# Nanobody swaps against a TrmB domain protein

The target is a transcription regulator TrmB N-terminal domain-containing protein from Natrialbaceae.

Target sequence: MLSETQQRSPTEIDPLPPELESSQGKLVYLFLESTGGATVTDLHRSLGMQKMAILSVLEALSAQGLVERTGTEYAPVAAN

Starting nanobody, numbered sequentially along the chain: DVQLVESGGGVVQPGGSLRLSCVASGYISSRVIYGWYRQAPGKEREKVAHIDNTGKTGYADSAKGRFTISRDESKNTVYLQMNSLRPEDTAAYYCRALDLGYIELYWGQGTLVTVSS

This is the structural model for those sequences.
């Protein structure tokens, strides 16, 4: 069965930003949003992704305005 | 199929307490980040708290010192203890699970919390 078992909330407020197309990008973004921020080392340990892949994804997310860096930590761009 | 079922919402006076529960069932891995989110009428959904697969927790500024997230792995249950409730805490509260093993995101249906005198 190819259907994903993903369930959407009955509320339509939380879908991934439409610019976010790769599954690695989705995973990293969701992890950062879930935890409020993480270092590359945290992402490596938690996701099992190689650090170079994590950096590439973070660069792409930053270029899209979805993630910002403070020191060694990356976090989703917060709404004021 | 994974299902998250919230309970424990209700009507409470300011200063009161509630404990929300979220029970996860179905094919869920041992590596899950659970979160509680809320949405008040006319406002954006916001994260309230999370607990990651190592037990590390974090809180929104609005929840720090008043709310506590915890989990009971033996029951596949995540809790949000809410103390010193204020009218501003009135919202629908949603449980979310990010399953790092299966790379899946699940939402509960929500439970309503109303804080009013």
């Amino acid at each position: 069965m190819l259907s994903e078992t993903q369930q959407r909330s009955p509320t339509e407020i939380d879908p991934l930003p439409p610019e976010l197309e790769s599954s690695q990008g989705k995973l990293v973004y969701l992890f950062l949003e879930s935890t409020g921020g993480a270092t590359v080392t945290d992402l490596h340990r938690s996701l099992g992704m190689q650090k170079m892949a994590i950096l590439s994804v973070l660069e792409a997310l930053s270029a899209q305005g979805l993630v910002e860096r403070t020191g060694t930590e990356y976090a989703p761009v917060a709404a004021n | 199929d994974v299902q998250l079922v919230e309970s424990g919402g209700g009507v409470v006076q300011p200063g009161g307490s509630l404990r929300l529960s979220c029970v996860a069932s179905g094919y869920i891995s041992s590596r899950v980040i659970y979160g509680w989110y809320r949405q008040a009428p006319g406002k954006e959904r916001e994260k309230v708290a999370h607990i990651d697969n190592t037990g590390k927790t974090g809180y929104a500024d609005s929840a720090k010192g008043r709310f506590t997230i915890s989990r009971d792995e033996s029951k596949n249950t995540v809790y949000l203890q809410m103390n010193s409730l204020r009218p501003e805490d009135t919202a629908a509260y949603y449980c979310r699970a990010l399953d790092l093993g299966y790379i899946e995101l699940y939402w509960g249906q929500g439970t309503l919390v109303t804080v009013s005198s």

Every structure and binding outcome here is a computational prediction, not a measurement.

## CDR2 and CDR3 at the target's helices

Would swapping the binder's Asp52 to Thr be a gain or a loss for binding? A large predicted gain, and this design becomes the reference, the best so far on which later swaps are made. Asp52 has no steady contact, while Thr52 only grazes the target's Phe31 and Thr35. The binder repositions, its Asn53 now hydrogen bonding to the target's Ser46 and its Arg31 to the backbone of the target's Leu47. Removing a charge near an aromatic ring may allow this better fit.

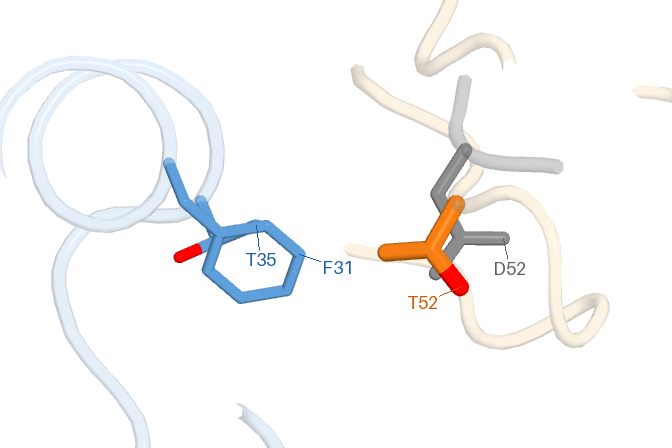
Asp52 to Thr, with the old side chain gray, the new one orange and the target's Phe31 and Thr35 blue. In every panel, a dashed line is a polar contact in that particular model; the text counts only contacts that most of the models share.

Does Leu100 to Lys, in CDR3, weaken binding? Yes, sharply in the prediction, so Leu100 stays. Leucine nestles against the target's Leu27, Phe31 and Leu47, whereas the lysine variant has no reliable placement. A charge is probably costly on so hydrophobic a patch.

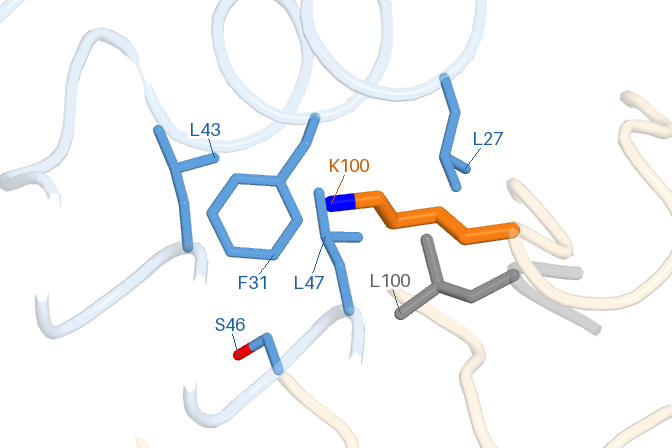
Leu100 to Lys, overlaid on the reference pose, with the target's Leu27, Phe31 and Leu47.

If we swap His50 to Asn in CDR2, do we lose affinity? Yes, predicted affinity falls, and the reference stands. The histidine rests on the target's Thr35. Asparagine merely brushes Ser34 and Thr35, and the binder shifts, suggesting that the larger ring fills this space better.

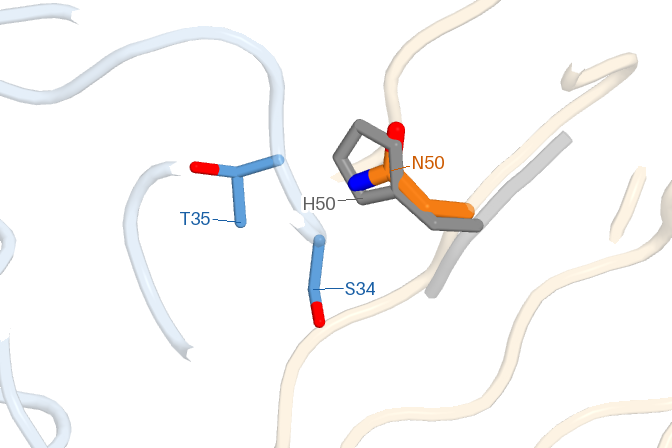
His50 to Asn, with the target's Ser34 and Thr35.

What should Lys56 to Asn, Leu100 to Trp and Ile103 to Leu together do to target engagement? Probably weaken it greatly, so none is kept. In the reference, Lys56 forms a salt bridge with the target's Asp42, Leu100 covers the hydrophobic patch, and Ile103 lies against the target's Ser23 and Leu27. The variant cannot be placed with confidence. Lost charge, added bulk or altered branching could each be responsible.

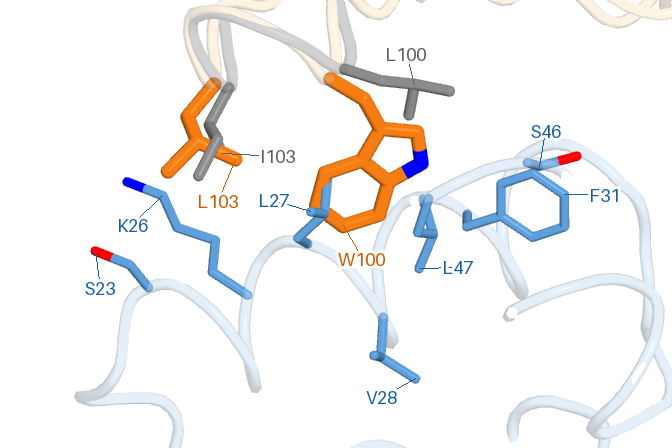
Leu100 to Trp and Ile103 to Leu, overlaid on the reference pose, with target residues including Ser23, Leu27 and Phe31.

Would Thr52 to Gly, Thr54 to Asn and Leu105 to Gln be a gain or a loss? A large predicted loss, and we keep the reference. There, Thr52 skims the target's Phe31 and Thr35, Thr54 leans on its Arg45, and Leu105 touches its Ile13. No dependable binding arrangement emerges for the variant. All three swaps remove nonpolar surface, and glycine may loosen CDR2, but their effects cannot be separated.

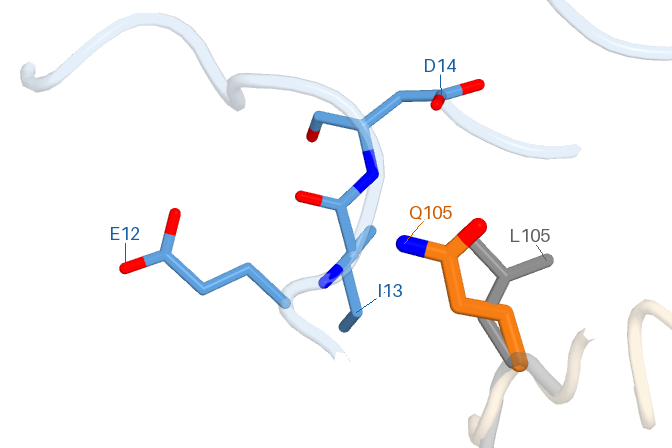
Leu105 to Gln, overlaid on the reference pose, with the target's Glu12, Ile13 and Asp14.

## The loops around the target's Ser46

Do Asn53 to Pro, Thr54 to Glu and Glu104 to Lys weaken binding? Yes, the model says they do, and they are dropped. Pro53 gives up asparagine's hydrogen bonding to the target's Ser46. Glu54 loses touch with the target's Arg45 despite their opposite charges, and position 104 has no steady partner either way. As the binder shifts, its Tyr37 gains a hydrogen bond to the target's Glu33, but its Lys56 parts from Asp42.

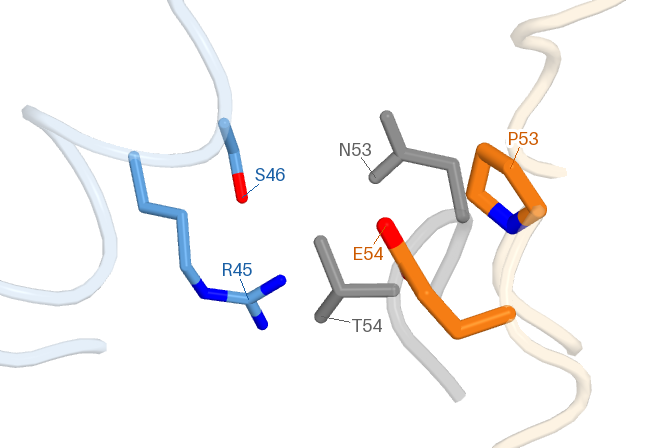
Asn53 to Pro and Thr54 to Glu, with the target's Arg45 and Ser46.

If we swap only Asn53 to Leu, do we lose affinity? Yes, predicted affinity falls steeply, and Asn53 stays. Asparagine hydrogen bonds to both the backbone and the side chain of the target's Ser46. Leucine is similar in size but has no polar group, which may be why the variant finds no convincing position.

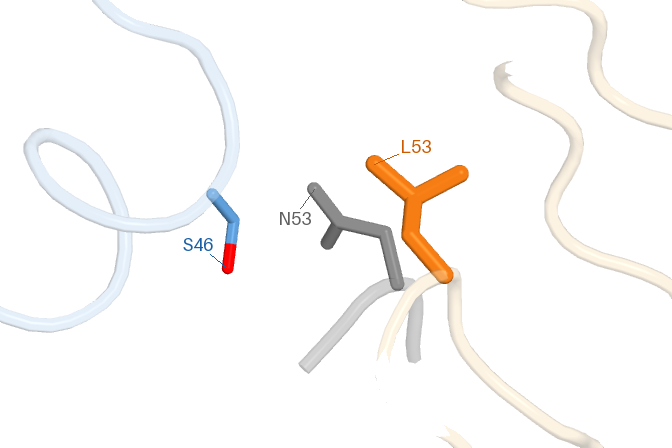
Asn53 to Leu, with the target's Ser46.

What do you predict for target engagement with the binder's Arg31 to Asp, Asn53 to Tyr and Leu98 to Pro? Probably much weaker engagement, so the reference is unchanged. Arg31 hydrogen bonds to the backbone of the target's Ser46 and Leu47, Asn53 also holds Ser46, and Leu98 sits on the target's Leu30. The variant's placement is uncertain. With a charge reversed, a large ring added and CDR3 constrained by proline, no single swap can be blamed.

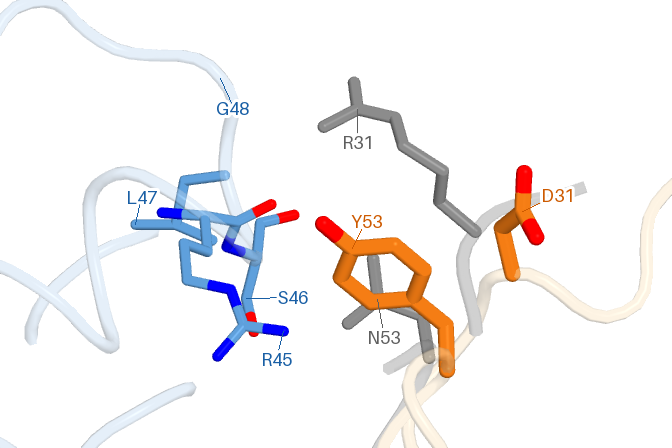
Asn53 to Tyr and Arg31 to Asp, overlaid on the reference pose, with the target's Arg45 through Gly48.

Would Asn53 to Gly be a gain or a loss? A large loss in the model, and it is not adopted. The amide that grips the target's Ser46 is gone, and no trustworthy complex is predicted. Since glycine adds no bulk, crowding alone seems unlikely to explain this position's sensitivity.

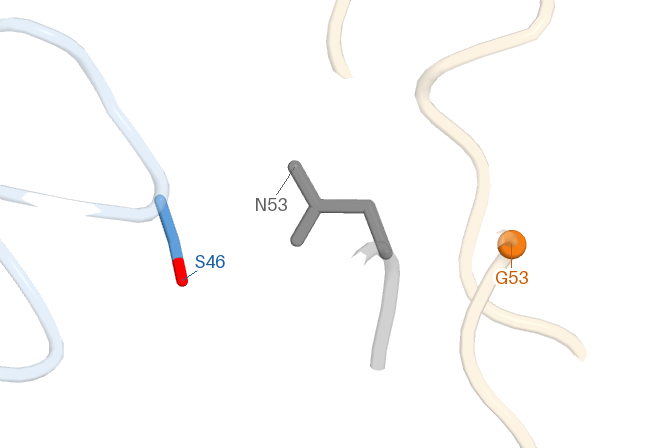
Asn53 to Gly, with the target's Ser46.

Does Asn53 to Asp weaken binding? Yes, predicted binding weakens, though less than with leucine or glycine, and Asn53 remains. Aspartate has nearly the same shape but makes no lasting contact with the target's Ser46. The binder moves, again pairing Tyr37 with the target's Glu33 while losing the salt bridge to Asp42. Position 53 seems to need a hydrogen bond donor, which charged aspartate lacks.

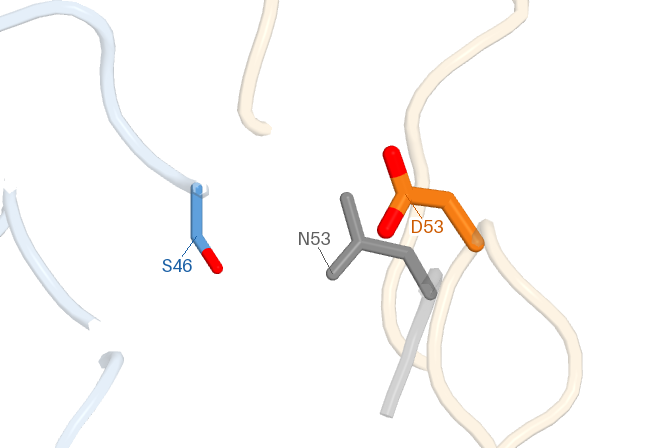
Asn53 to Asp, with the target's Ser46.

## The face around the target's Leu30 and Phe31

If we swap Leu98 to Lys in CDR3, do we lose affinity? Yes, a great deal by prediction, so Leu98 stays. It meets the target's Leu30, one nonpolar side chain against another, while the lysine variant has no credible docked position. As at position 100, the likely problem is a charge on a hydrophobic surface.

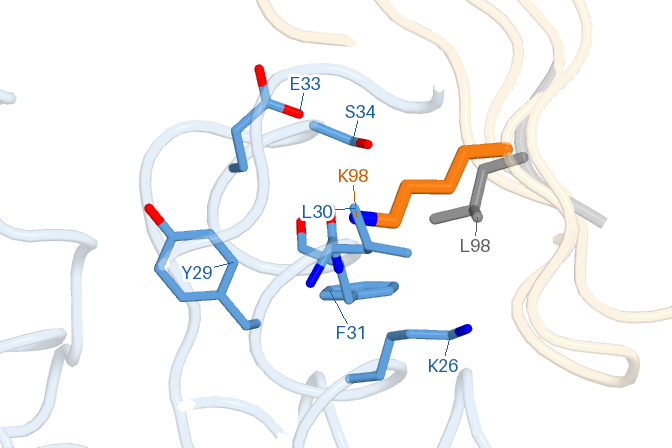
Leu98 to Lys, overlaid on the reference pose, with target residues including Leu30, Phe31 and Glu33.

What should the binder's Ile33 to Val, in CDR1, do to target engagement? Probably strengthen it, and this design becomes the reference. Isoleucine touches the target's Phe31 and Ser34, and valine keeps only Phe31, but the binder's Thr52 now settles against that ring too. Trimming one carbon may let the neighbouring loops fit more closely.

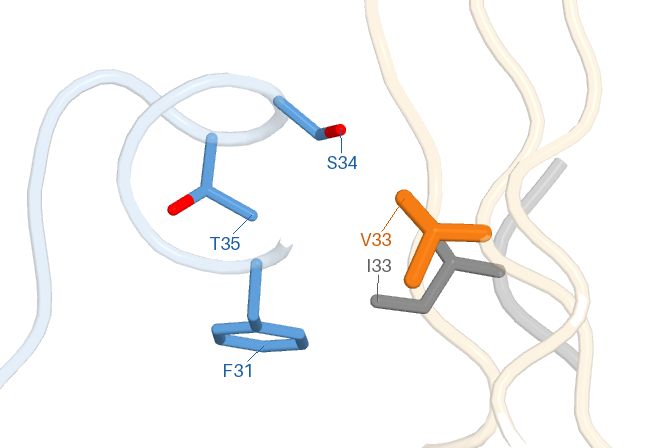
Ile33 to Val, with the target's Phe31, Ser34 and Thr35.

Would the binder's Arg31 to Ile, Thr54 to Ile and Tyr102 to Thr be a gain or a loss? A predicted gain, and all three enter the reference. Ile31 gives up arginine's hydrogen bonds to the target's backbone, Ile54 lies along the target's Arg45 as threonine did, and position 102 stays without a steady contact. The binder shifts so that its Val32 replaces Leu100 against the target's Phe31 and Leu47, and its Val33 reaches Ser34. The new packing may outweigh the lost bonds, though no one swap can take the credit.

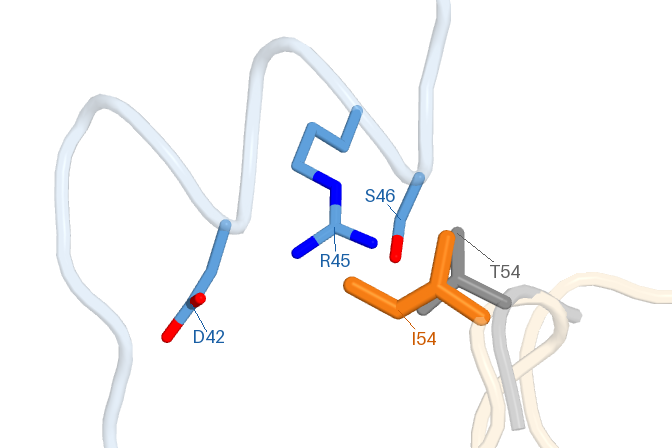
Thr54 to Ile, with the target's Asp42, Arg45 and Ser46.

Do Val32 to Met, Asn53 to His and Leu98 to Asn weaken binding? Yes, greatly in the model, and none is carried forward. Met32 leaves the target's Phe31 and Leu47 and only grazes Ser46. His53 keeps the hydrogen bond to the Ser46 backbone but not to its side chain. Asn98 stays on the target's Leu30 and bonds to Ser34, but loses the contact Leu98 now has with Phe31. The binder moves, and poorer coverage of that ring is one plausible cost.

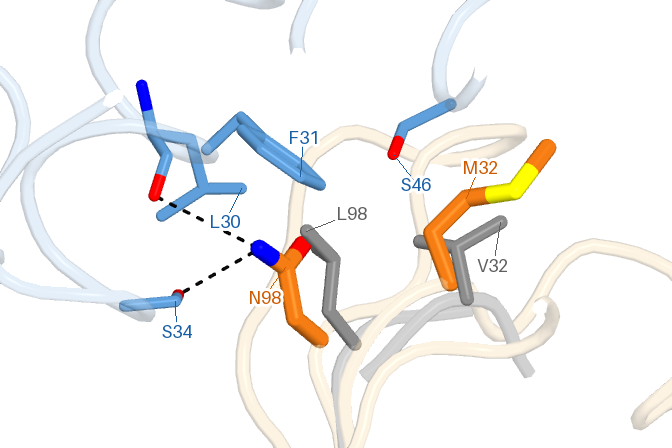
Leu98 to Asn and Val32 to Met, with the reference overlaid on the new pose and the target's Leu30, Phe31, Ser34 and Ser46.

If we swap the binder's Val33 to Leu, Arg96 to Val and Leu100 to Tyr, do we lose affinity? Yes, predicted affinity drops sharply, and the reference holds. Leu33 keeps the target's Phe31 and Ser34 but loses valine's contact with Thr35, and Tyr100 still touches Leu27. Val96 forfeits arginine's salt bridge to the target's Glu33 and hydrogen bond to Ser34. That is the likeliest cause, although this trial does not isolate it.

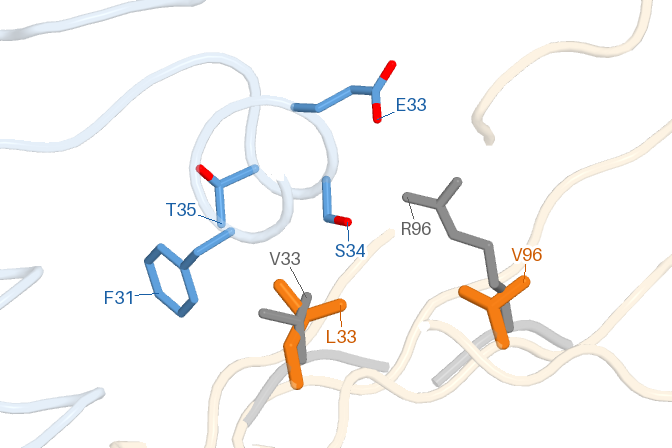
Val33 to Leu and Arg96 to Val, with the target's Phe31, Glu33, Ser34 and Thr35.

## The flanks of the interface

What do you predict Lys56 to Arg does to target engagement? Probably nothing appreciable, so Lys56 stays. Both side chains lie against the target's Asp42 and form a salt bridge with it. Either long, positive residue appears to serve.

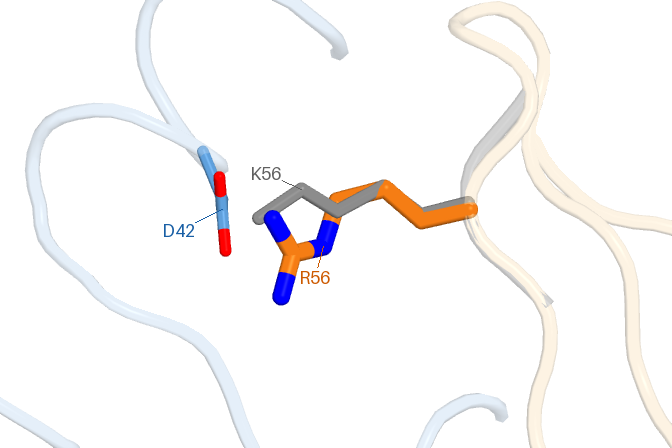
Lys56 to Arg, with the target's Asp42.

Would Arg96 to Asn, Ile103 to Trp and Glu104 to Leu be a gain or a loss? A large predicted loss, and they are set aside. Asn96 no longer engages the target's Glu33 or Ser34, and Leu104 loses the salt bridge Glu104 now makes with the target's Lys26. Trp103 keeps Ser23 and Leu27 but, as the binder shifts, loses its packing and backbone hydrogen bond with Lys26. Removing charge pairs on both sides of CDR3 probably contributes.

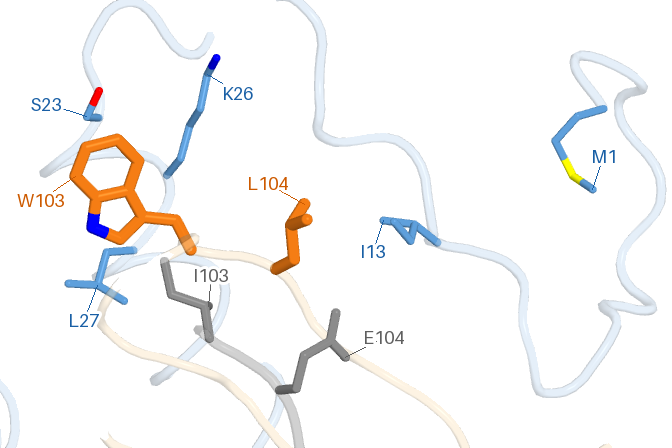
Ile103 to Trp and Glu104 to Leu, with target residues including Ser23, Lys26 and Leu27.

Does Val32 to Ala, in CDR1, weaken binding? No, predicted binding looks about the same, and the reference keeps Val32. Alanine still touches the target's Phe31 but lets go of its Leu47, which the binder's Leu100 picks up. The binder's Lys47 also gains a hydrogen bond to the backbone of the target's Thr35. These contacts may offset the smaller side chain.

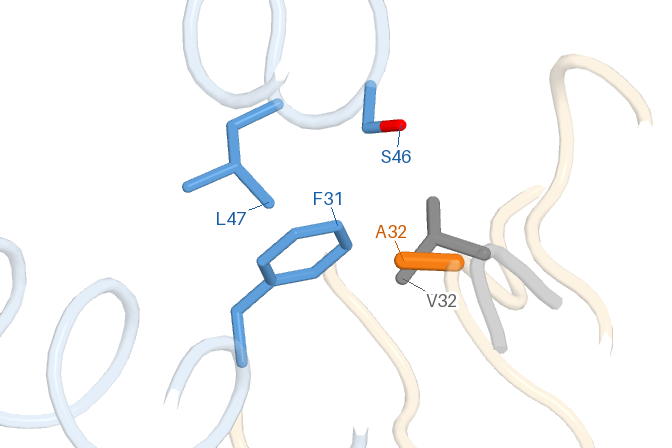
Val32 to Ala, with the reference overlaid on the new pose and the target's Phe31, Ser46 and Leu47.

## What this target wants

The best design overall carries Arg31 to Ile, Ile33 to Val, Asp52 to Thr, Thr54 to Ile and Tyr102 to Thr. It is predicted to bind far better than the start, with a confidently modelled interface.

Final sequence: DVQLVESGGGVVQPGGSLRLSCVASGYISSIVVYGWYRQAPGKEREKVAHITNIGKTGYADSAKGRFTISRDESKNTVYLQMNSLRPEDTAAYYCRALDLGTIELYWGQGTLVTVSS

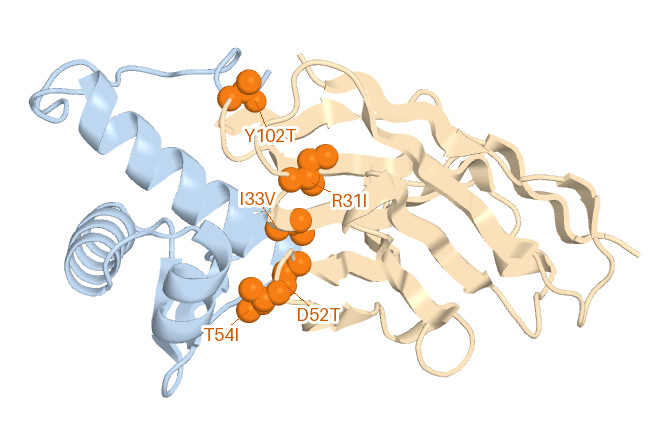
The final complex, with the target pale blue, the binder pale orange and the side chains that differ from the start as orange spheres.

The predictions favor compact, uncharged side chains over the target's Leu27, Leu30, Phe31 and Leu47. On the binder, that means Val or Ala at 32, Val at 33, Thr at 52 and Leu at 98 and 100, with Ile103 and Leu105 extending the packing. His50 is preferred to Asn against the target's Thr35.

Around this core they favor matched polar partners. The binder's Asn53, bonded to the target's Ser46, outperforms every replacement tried alone, and Lys or Arg at 56 suits the target's Asp42. The binder's Arg96 and Glu104 pair with the target's Glu33 and Lys26 and look worth keeping, though they were changed only alongside other swaps.

The predictions argue against Lys at binder positions 98 and 100, Asp at 52, and Leu, Gly or Asp at 53. Larger side chains at 32, 100 and 103 also call for caution, having appeared only in combinations predicted to bind much more weakly.